# Nanobody design against a MoaD/ThiS family protein

The target was a MoaD/ThiS family protein from Micrococcales.

Target sequence: MDGTTTLTVRYFAAASASADCEQEVLTVPAAPTVGHVTAAVLAAHPGLEALLALCSVLADGRLLRDPDAPLDGATTVDVLPPFAGG

Starting nanobody (both chains numbered sequentially): QVQLVESGGGLAKPGGSLRLSCVATGTIFNVIYRGWYRQAPGKDRELVAEILSLGSTNYADSVKGRFTISRDDAKNAVYLQMSDLKSEDTAVYYCNIASVYYEGGTPLMEEYWGQGTRVTVSS

Folding the sequences together gives this model.
């Protein structure tokens, strides 16, 4: 697979505040993985590095469990801040 | 009505081992957080170990190198292997799981707690 595609990335709560952005369109490689998405987010928002490492990523509402997980045709990615127990 | 059922606590001697288990009574989708907390008498509840949604783990300094958290996603289960137990580890241990569901296109979080399992380490 060569080329690129676009994703709508939505940021919530602390992630939205840190990115100063509720959503945006980012360019990623075709057939993207979670790692490709997080790299694109970090490139657009370098200040998010520490927070992003703790965030949950959901592709079209499905939780992605590891950095190599493919998005499998999802077009929207939700970035949620870390959960704090208690 | 999902509930978390903890087991594996009990009495141990210093240097001993215990394995705590936490199993959900039903299916939980989009689990983003798994943690073990403990509370000793007269003290605040404290984090012991956790697994974040992408699989990284964190441990309290007091248990690092002695305790290991693990999971079984098919069972929505969380485990805590406790080794080299010390009297300071005496506490009630609680399992904590958080998940995400969508309502009107908005992600919302749901939190689950077990009732606790007692661990006593006595010399």
């Amino acid at each position: 697979m060569d080329g690129t595609t676009t994703l709508t990335v939505r940021y919530f709560a602390a992630a939205s505040a840190s990115a100063d952005c509720e959503q945006e369109v980012l360019t990623v490689p075709a057939a993207p993985t979670v790692g490709h998405v997080t790299a694109a987010v970090l490139a657009a928002h370098p200040g998010l590095e520490a927070l992003l490492a703790l965030c949950s990523v959901l592709a079209d509402g499905r939780l992605l469990r590891d950095p190599d997980a493919p998005l499998d045709g999802a077009t929207t990615v939700d970035v949620l801040p870390p959960f704090a127990g208690g | 009505q999902v509930q978390l059922v903890e087991s594996g606590g009990g009495l141990a001697k210093p240097g001993g081992s215990l394995r705590l288990s936490c199993v959900a009574t039903g299916t939980i989708f989009n689990v983003i957080y798994r943690g073990w907390y403990r509370q000793a008498p007269g003290k605040d509840r404290e984090l012991v170990a956790e697994i974040l949604s992408l699989g990284s783990t964190n441990y309290a300094d007091s248990v690092k190198g002695r305790f290991t958290i693990s999971r079984d996603d098919a069972k929505n289960a969380v485990y805590l292997q406790m080794s080299d137990l010390k009297s300071e580890d005496t506490a009630v241990y609680y399992c904590n799981i958080a998940s995400v569901y969508y309502e009107g296109g908005t992600p919302l979080m749901e939190e689950y707690w077990g009732q606790g399992t007692r661990v006593t380490v006595s010399s």

All structures and binding outcomes here are computational predictions, and none came from an assay.

## 1. Position 32 in CDR1

Leucine in place of the binder's Ile32 was predicted to be indistinguishable from the parent, here the starting design. Isoleucine had packed against the target's Ser56 and Leu63; leucine kept Leu63 and traded Ser56 for Phe83. An aliphatic side chain of the same size apparently served equally well, and isoleucine stayed.

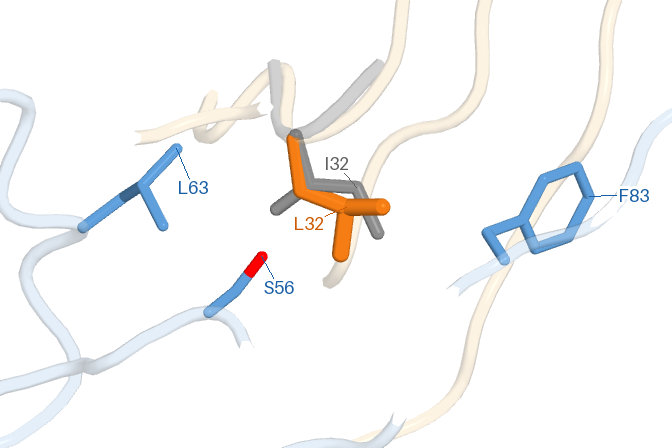
Leucine replacing Ile32 near Ser56, Leu63 and Phe83, with the old side chain gray, the new one orange and target residues blue. The close-ups each come from a single predicted structure, whose polar contacts are dashed; the text follows the consensus of the predictions, so the two can differ.

## 2. Position 102 in CDR3

With serine in place of Tyr102, the binder's predicted hold on the target was far weaker. The tyrosine had lain against the target's Leu58, Gly61 and Asp78, hydrogen-bonding to the aspartate. No reliable pose emerged, probably because serine is too short to cover that surface.

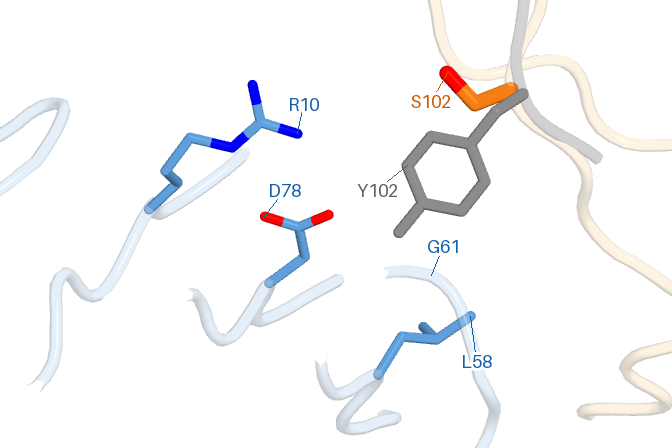
Serine replacing Tyr102, overlaid on the parent's pose, with target Arg10, Leu58, Gly61 and Asp78.

## 3. Position 54 in CDR2

With methionine in place of Leu54, the binder was predicted to outperform the parent. Leucine had rested on the target's Arg65 and Asp66, whereas methionine only grazed Ala53, Cys55, Val57 and Leu64. Such light contacts do not readily explain the gain. This design became the parent.

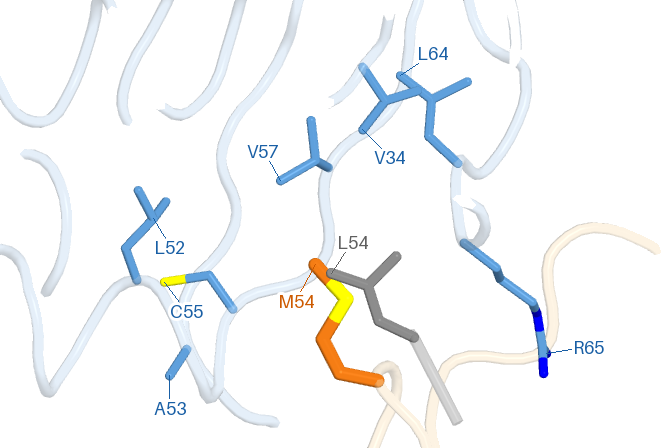
Methionine replacing Leu54, with target Ala53, Cys55, Val57, Leu64 and Arg65.

## 4. Positions 32, 54, 103 and 109

Following tyrosine in place of Ile32, leucine in place of Met54, arginine in place of Glu103 and lysine in place of Met109, the modelled complex was less stable. Tyr32 touched the target's Leu63 and Pro82 but lost Ser56, and the restored leucine returned to Arg65 and Asp66. Lys109 kept the target's Phe83 but lost Leu80, while position 103 made no lasting contact either way. The design also undid the previous gain, so no single cause could be assigned.

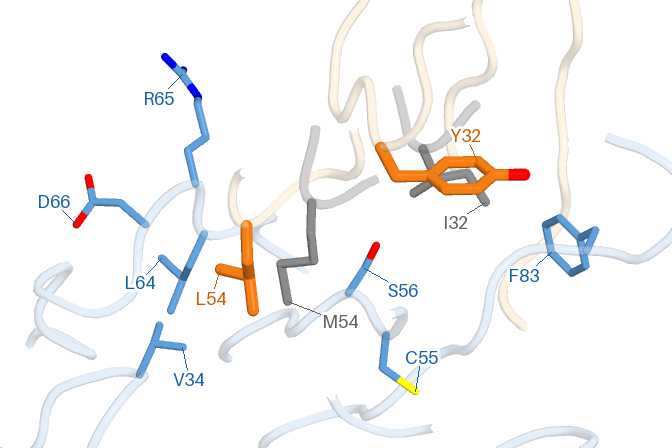
Leucine replacing Met54 and tyrosine replacing Ile32, with target Val34, Ser56, Arg65, Asp66 and Phe83.

## 5. Position 109 in CDR3

Tyrosine in place of Met109 improved predicted binding. It kept methionine's packing on the target's Leu80 and Phe83 and added a hydrogen bond to the backbone of Pro81. A ring with a polar tip seemed well suited to hydrophobic side chains beside exposed backbone. Tyr109 was carried forward.

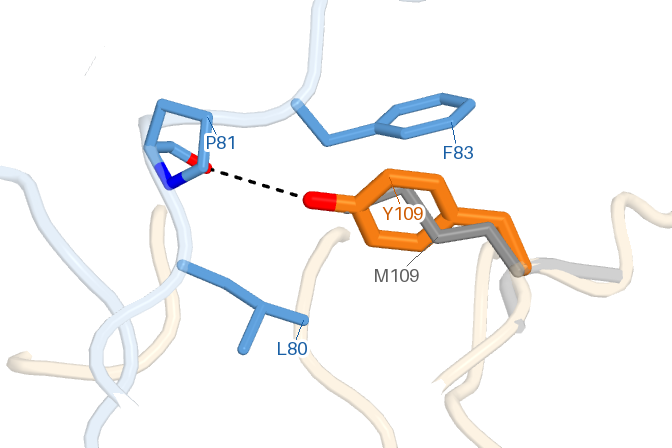
Tyrosine replacing Met109, with target Leu80, Pro81 and Phe83.

## 6. Position 32 in CDR1

Arginine in place of Ile32 was predicted to bind far more loosely than the parent, and gave no dependable pose. Isoleucine now sat among the target's Ser56, Leu63 and Phe83, a largely nonpolar pocket that presumably could not accommodate a long, charged side chain.

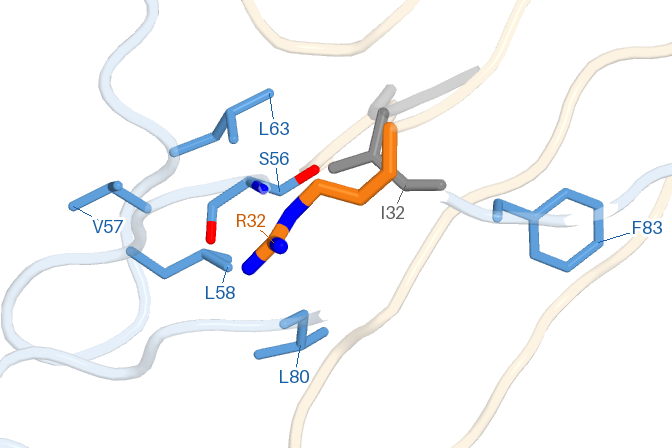
Arginine replacing Ile32, overlaid on the parent's pose, with target Ser56, Leu58, Leu63, Leu80 and Phe83.

## 7. Position 32 in CDR1

With tryptophan in place of Ile32, the computed hold was far weaker, and the binder could not be placed with confidence. Tryptophan is hydrophobic, so its bulk was the likelier problem between the target's Leu63 and Phe83.

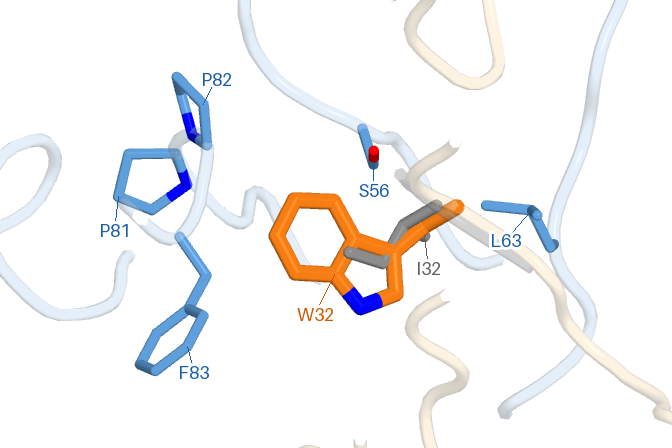
Tryptophan replacing Ile32, with target Ser56, Leu63, Pro82 and Phe83.

## 8. Positions 32, 34, 100 and 107

With proline in place of Ile32, lysine in place of Arg34, threonine in place of Val100 and valine in place of Pro107, the binder was predicted to fall far short of the parent. No convincing pose remained. Besides Ile32, two hydrophobic contacts had been altered: Val100 on the target's Leu58 and Leu80, and Pro107 on its Phe12 and Leu80. Any of these could have mattered.

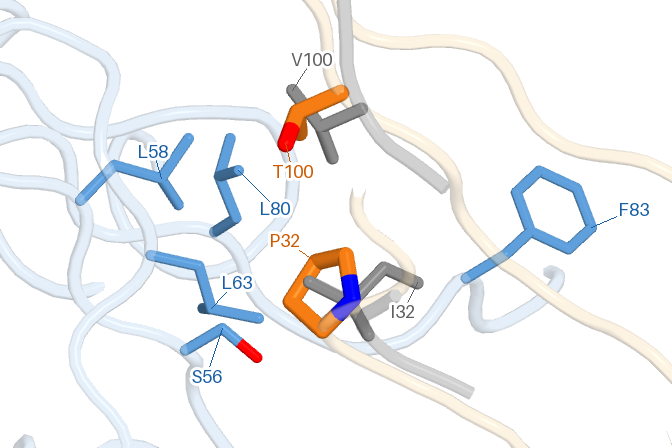
Proline replacing Ile32 and threonine replacing Val100, with target Ser56, Leu58, Leu63, Leu80 and Phe83.

## 9. Positions 52, 96, 102 and 109

Following valine in place of Leu52, isoleucine in place of Asn96, glutamate in place of Tyr102 and methionine in place of Tyr109, the modelled complex was far less stable, with no trustworthy pose. Glutamate would have brought a negative charge beside the target's Asp78, and methionine could not supply tyrosine's bond to Pro81. Both were plausible causes, but neither was separated from the other replacements.

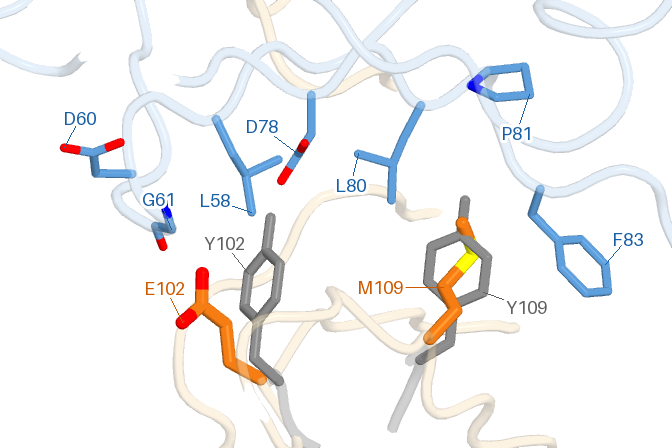
Glutamate replacing Tyr102 and methionine replacing Tyr109, with target Leu58, Asp78, Leu80, Pro81 and Phe83.

## 10. Positions 54, 56, 102 and 109

Leucine in place of Met54, glutamate in place of the binder's Ser56, arginine in place of Tyr102 and alanine in place of Tyr109 made predicted binding deteriorate sharply. The pose was unresolved. Both CDR3 tyrosines had gone, along with the methionine that in this parent packed on the target's Val57 and Arg65, so the loss may have had several sources.

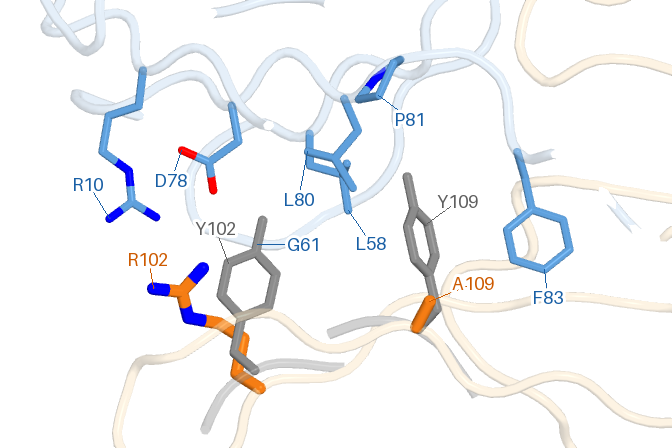
Alanine replacing Tyr109 and arginine replacing Tyr102, overlaid on the parent's pose, with target Leu58, Asp78, Leu80 and Phe83.

## 11. Position 102 in CDR3

Arginine in place of Tyr102, on its own, was predicted to be far looser than the parent and again yielded no reliable pose. Arginine might in principle pair with the target's Asp78, but charge apparently could not substitute for a ring lying across Leu58 and Gly61.

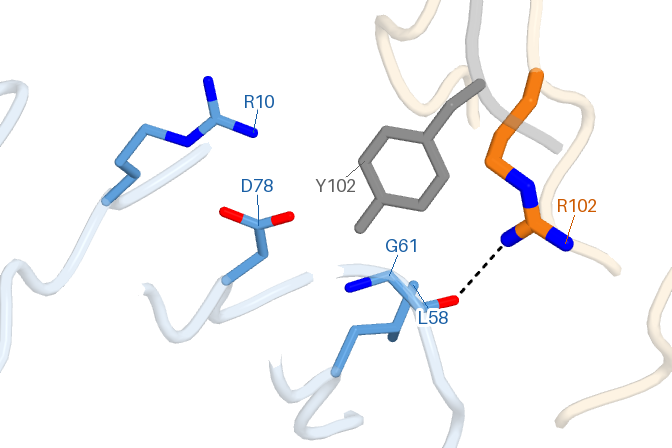
Arginine replacing Tyr102, with target Arg10, Leu58, Gly61 and Asp78.

## 12. Positions 32, 56, 98 and 102

In the design with histidine in place of Ile32 and Ala98, and isoleucine in place of Ser56 and Tyr102, the expected hold was far weaker. His32 hydrogen-bonded to the target's Ser56 but left Phe83, which His98 only brushed; Ile56 packed on the target's Ala53. Ile102 touched the target's Leu58, Asp78 and Leu80, but lost Gly61 and the hydrogen bond. That hinted that packing alone was insufficient at 102, though the other replacements confounded the comparison.

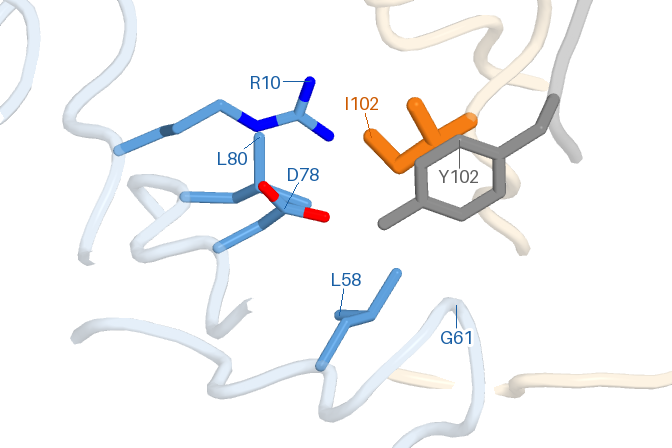
Isoleucine replacing Tyr102, with target Leu58, Gly61, Asp78 and Leu80.

## 13. Positions 30, 102, 107 and 109

With tyrosine in place of Asn30, glutamine in place of Tyr102, isoleucine in place of Pro107 and asparagine in place of Tyr109, the binder was predicted to underperform the parent badly. It found no convincing pose. All four original residues had packed on the target and three had made hydrogen bonds, so the damage could not be apportioned.

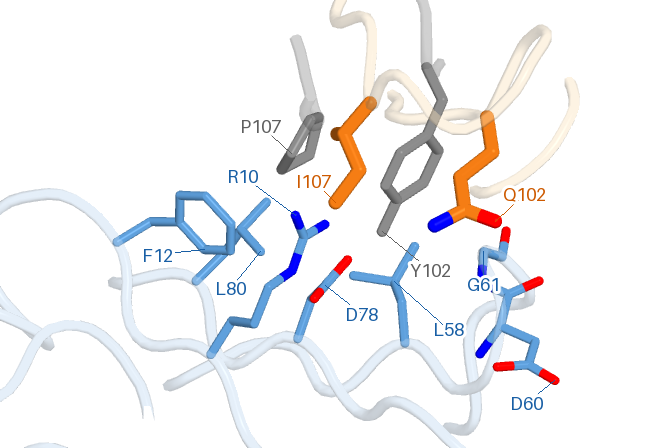
Isoleucine replacing Pro107 and glutamine replacing Tyr102, overlaid on the parent's pose, with target Phe12, Leu58, Asp78 and Leu80.

## 14. Position 32 in CDR1

Following phenylalanine in place of Ile32, the computed complex was far less stable. The ring still touched the target's Ser56, Leu63 and Phe83, but the binder's Asn30 lost its contact with Leu58, and its Ser53 no longer packed on the target's Ser56. The extra bulk seemed to displace its neighbours.

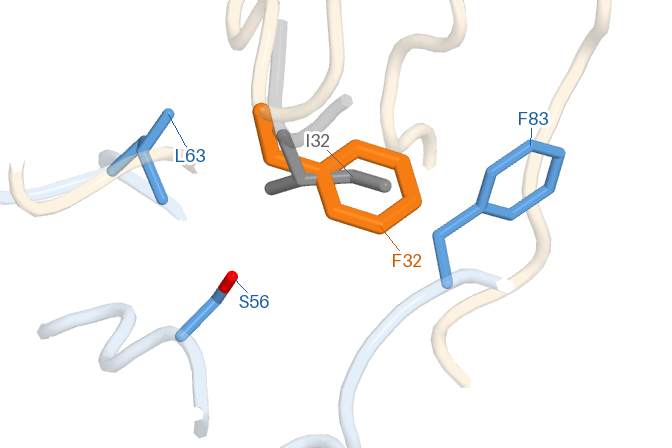
Phenylalanine replacing Ile32, with target Ser56, Leu63 and Phe83.

## 15. Position 30 in CDR1

Methionine in place of Asn30 weakened predicted binding. It preserved the packing on the target's Leu58 and Leu63 but lost asparagine's hydrogen bonds to the backbone of Gly61 and Leu63. Those bonds probably helped to fix CDR1 against this loop.

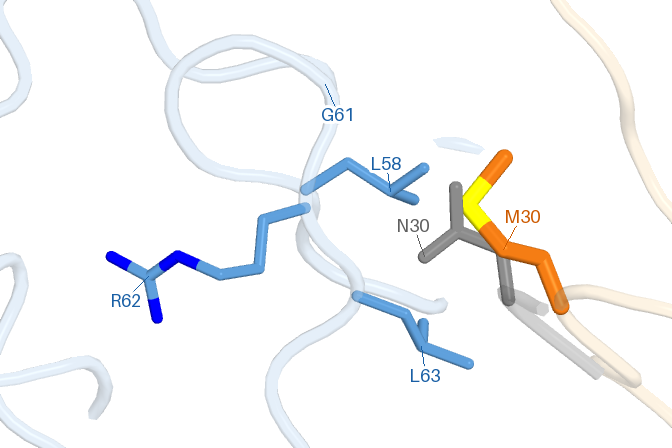
Methionine replacing Asn30, with target Leu58, Gly61, Arg62 and Leu63.

## 16. Positions 33, 54, 98 and 102

A design with phenylalanine in place of Tyr33, glycine in place of Met54, tyrosine in place of Ala98 and arginine in place of Tyr102 was predicted to be far looser than the parent. No dependable pose emerged. Arg102 alone had done the same, so little could be learned about Met54 or about positions 33 and 98, which had both packed on the target's Phe83.

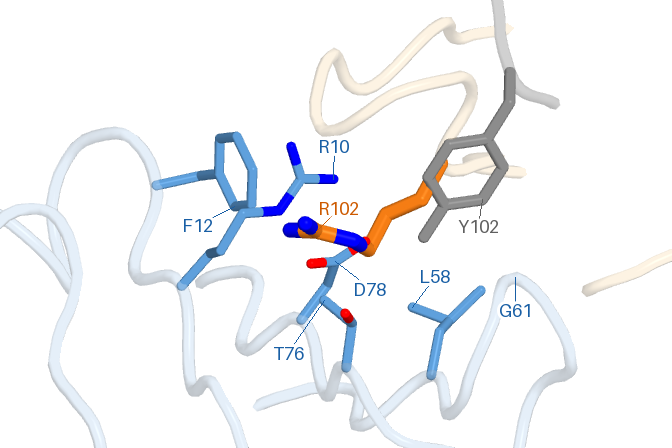
Arginine replacing Tyr102, overlaid on the parent's pose, with target Arg10, Leu58, Gly61 and Asp78.

## 17. Position 34 in CDR1

With tyrosine in place of Arg34, the predicted hold was essentially unchanged. Tyrosine removed a positive charge near the target's Arg65 but made no persistent contact of its own. The repulsion apparently cost little, and arginine stayed.

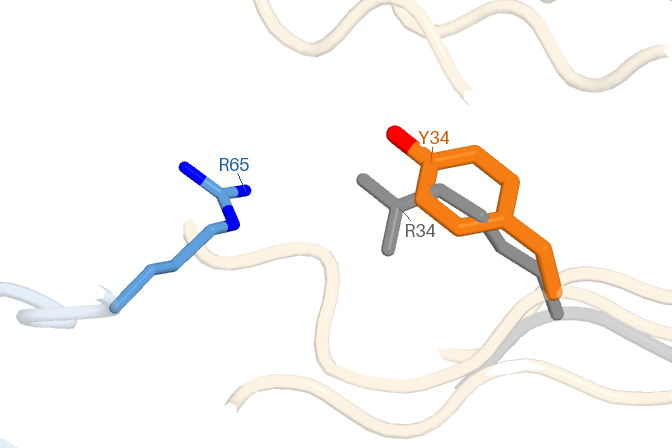
Tyrosine replacing Arg34, with target Arg65.

## 18. Positions 32, 33, 52 and 98

With valine in place of Ile32, aspartate in place of Tyr33, tyrosine in place of Leu52 and isoleucine in place of Ala98, the binder was predicted to outperform the parent. Val32 kept the target's Ser56 and Leu63 but gave up Phe83. Asp33 exchanged tyrosine's packing for a hydrogen bond to the Phe83 backbone, while Ile98 packed on that residue as alanine had. Tyr52 extended an existing contact with the target's Leu54 to Pro82.

The binder's Val31 and Ser56 also gained hydrogen bonds, to the target's Arg65 and Ala53 respectively, although framework contacts with its Gly85 and Gly86 were lost. No single replacement could be credited, and all four were carried forward.

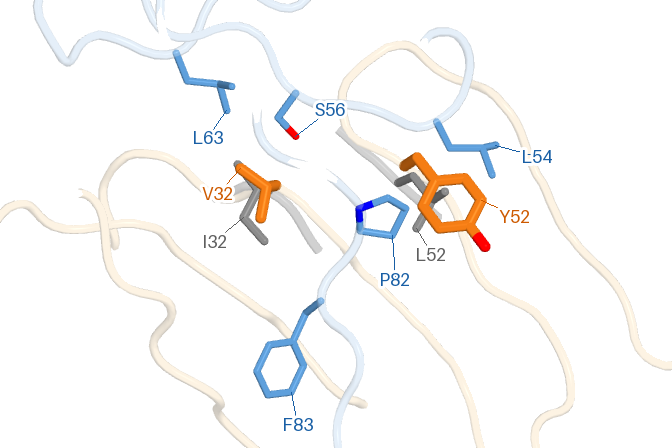
Valine replacing Ile32 and tyrosine replacing Leu52, with target Leu54, Ser56, Leu63, Pro82 and Phe83.

## 19. Position 33 in CDR1

Following leucine in place of Asp33, the modelled complex was less stable. Leucine merely grazed the target's Phe83 and could not reproduce aspartate's hydrogen bond to its backbone; the binder's Val31 also lost its bond to Arg65. In this setting, a polar contact seemed more useful than added hydrophobicity.

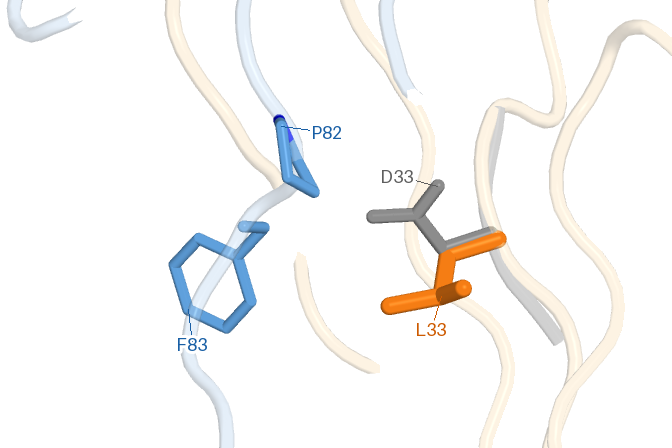
Leucine replacing Asp33, with target Pro82 and Phe83.

## What the target wants from a binder

Design 18 was the best overall, carrying Val32, Asp33, Tyr52, Met54, Ile98 and Tyr109. It was predicted to bind far better than the start, with a confidently modelled interface.

Its sequence: QVQLVESGGGLAKPGGSLRLSCVATGTIFNVVDRGWYRQAPGKDRELVAEIYSMGSTNYADSVKGRFTISRDDAKNAVYLQMSDLKSEDTAVYYCNIISVYYEGGTPLYEEYWGQGTRVTVSS

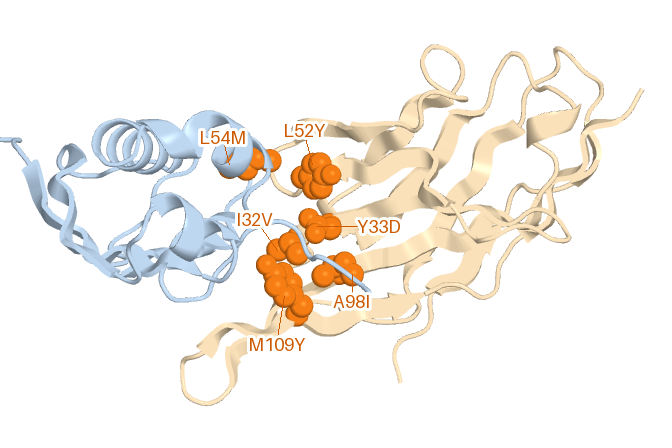
The final complex, with the target pale blue, the binder pale orange and side chains that differ from the start as orange spheres.

The predictions favored covering the target's hydrophobic surface at Phe12, Leu58, Leu63, Leu80 and Phe83, with hydrogen bonds around its edge. In CDR3, that meant Tyr102 against the target's Leu58, Gly61 and Asp78, and Tyr109 against its Leu80, Pro81 and Phe83, each combining ring packing with a hydrogen bond. The binder's Ile98, Val100 and Pro107 added nonpolar packing, though none was tested alone.

In CDR1, the models preferred a compact aliphatic residue at 32, flanked by Asn30 and Asp33 bonding to the target's backbone. In CDR2 they preferred methionine to leucine at 54, for unclear reasons, while Tyr52 was supported only as part of a group. The framework's Asp73 retained its salt bridge to the target's Arg65.

The predictions argued against giving up Tyr102, putting an aromatic residue or arginine at 32, or exchanging the polar side chains at 30 and 33 for aliphatic or sulfur-containing ones that cannot make the same hydrogen bonds.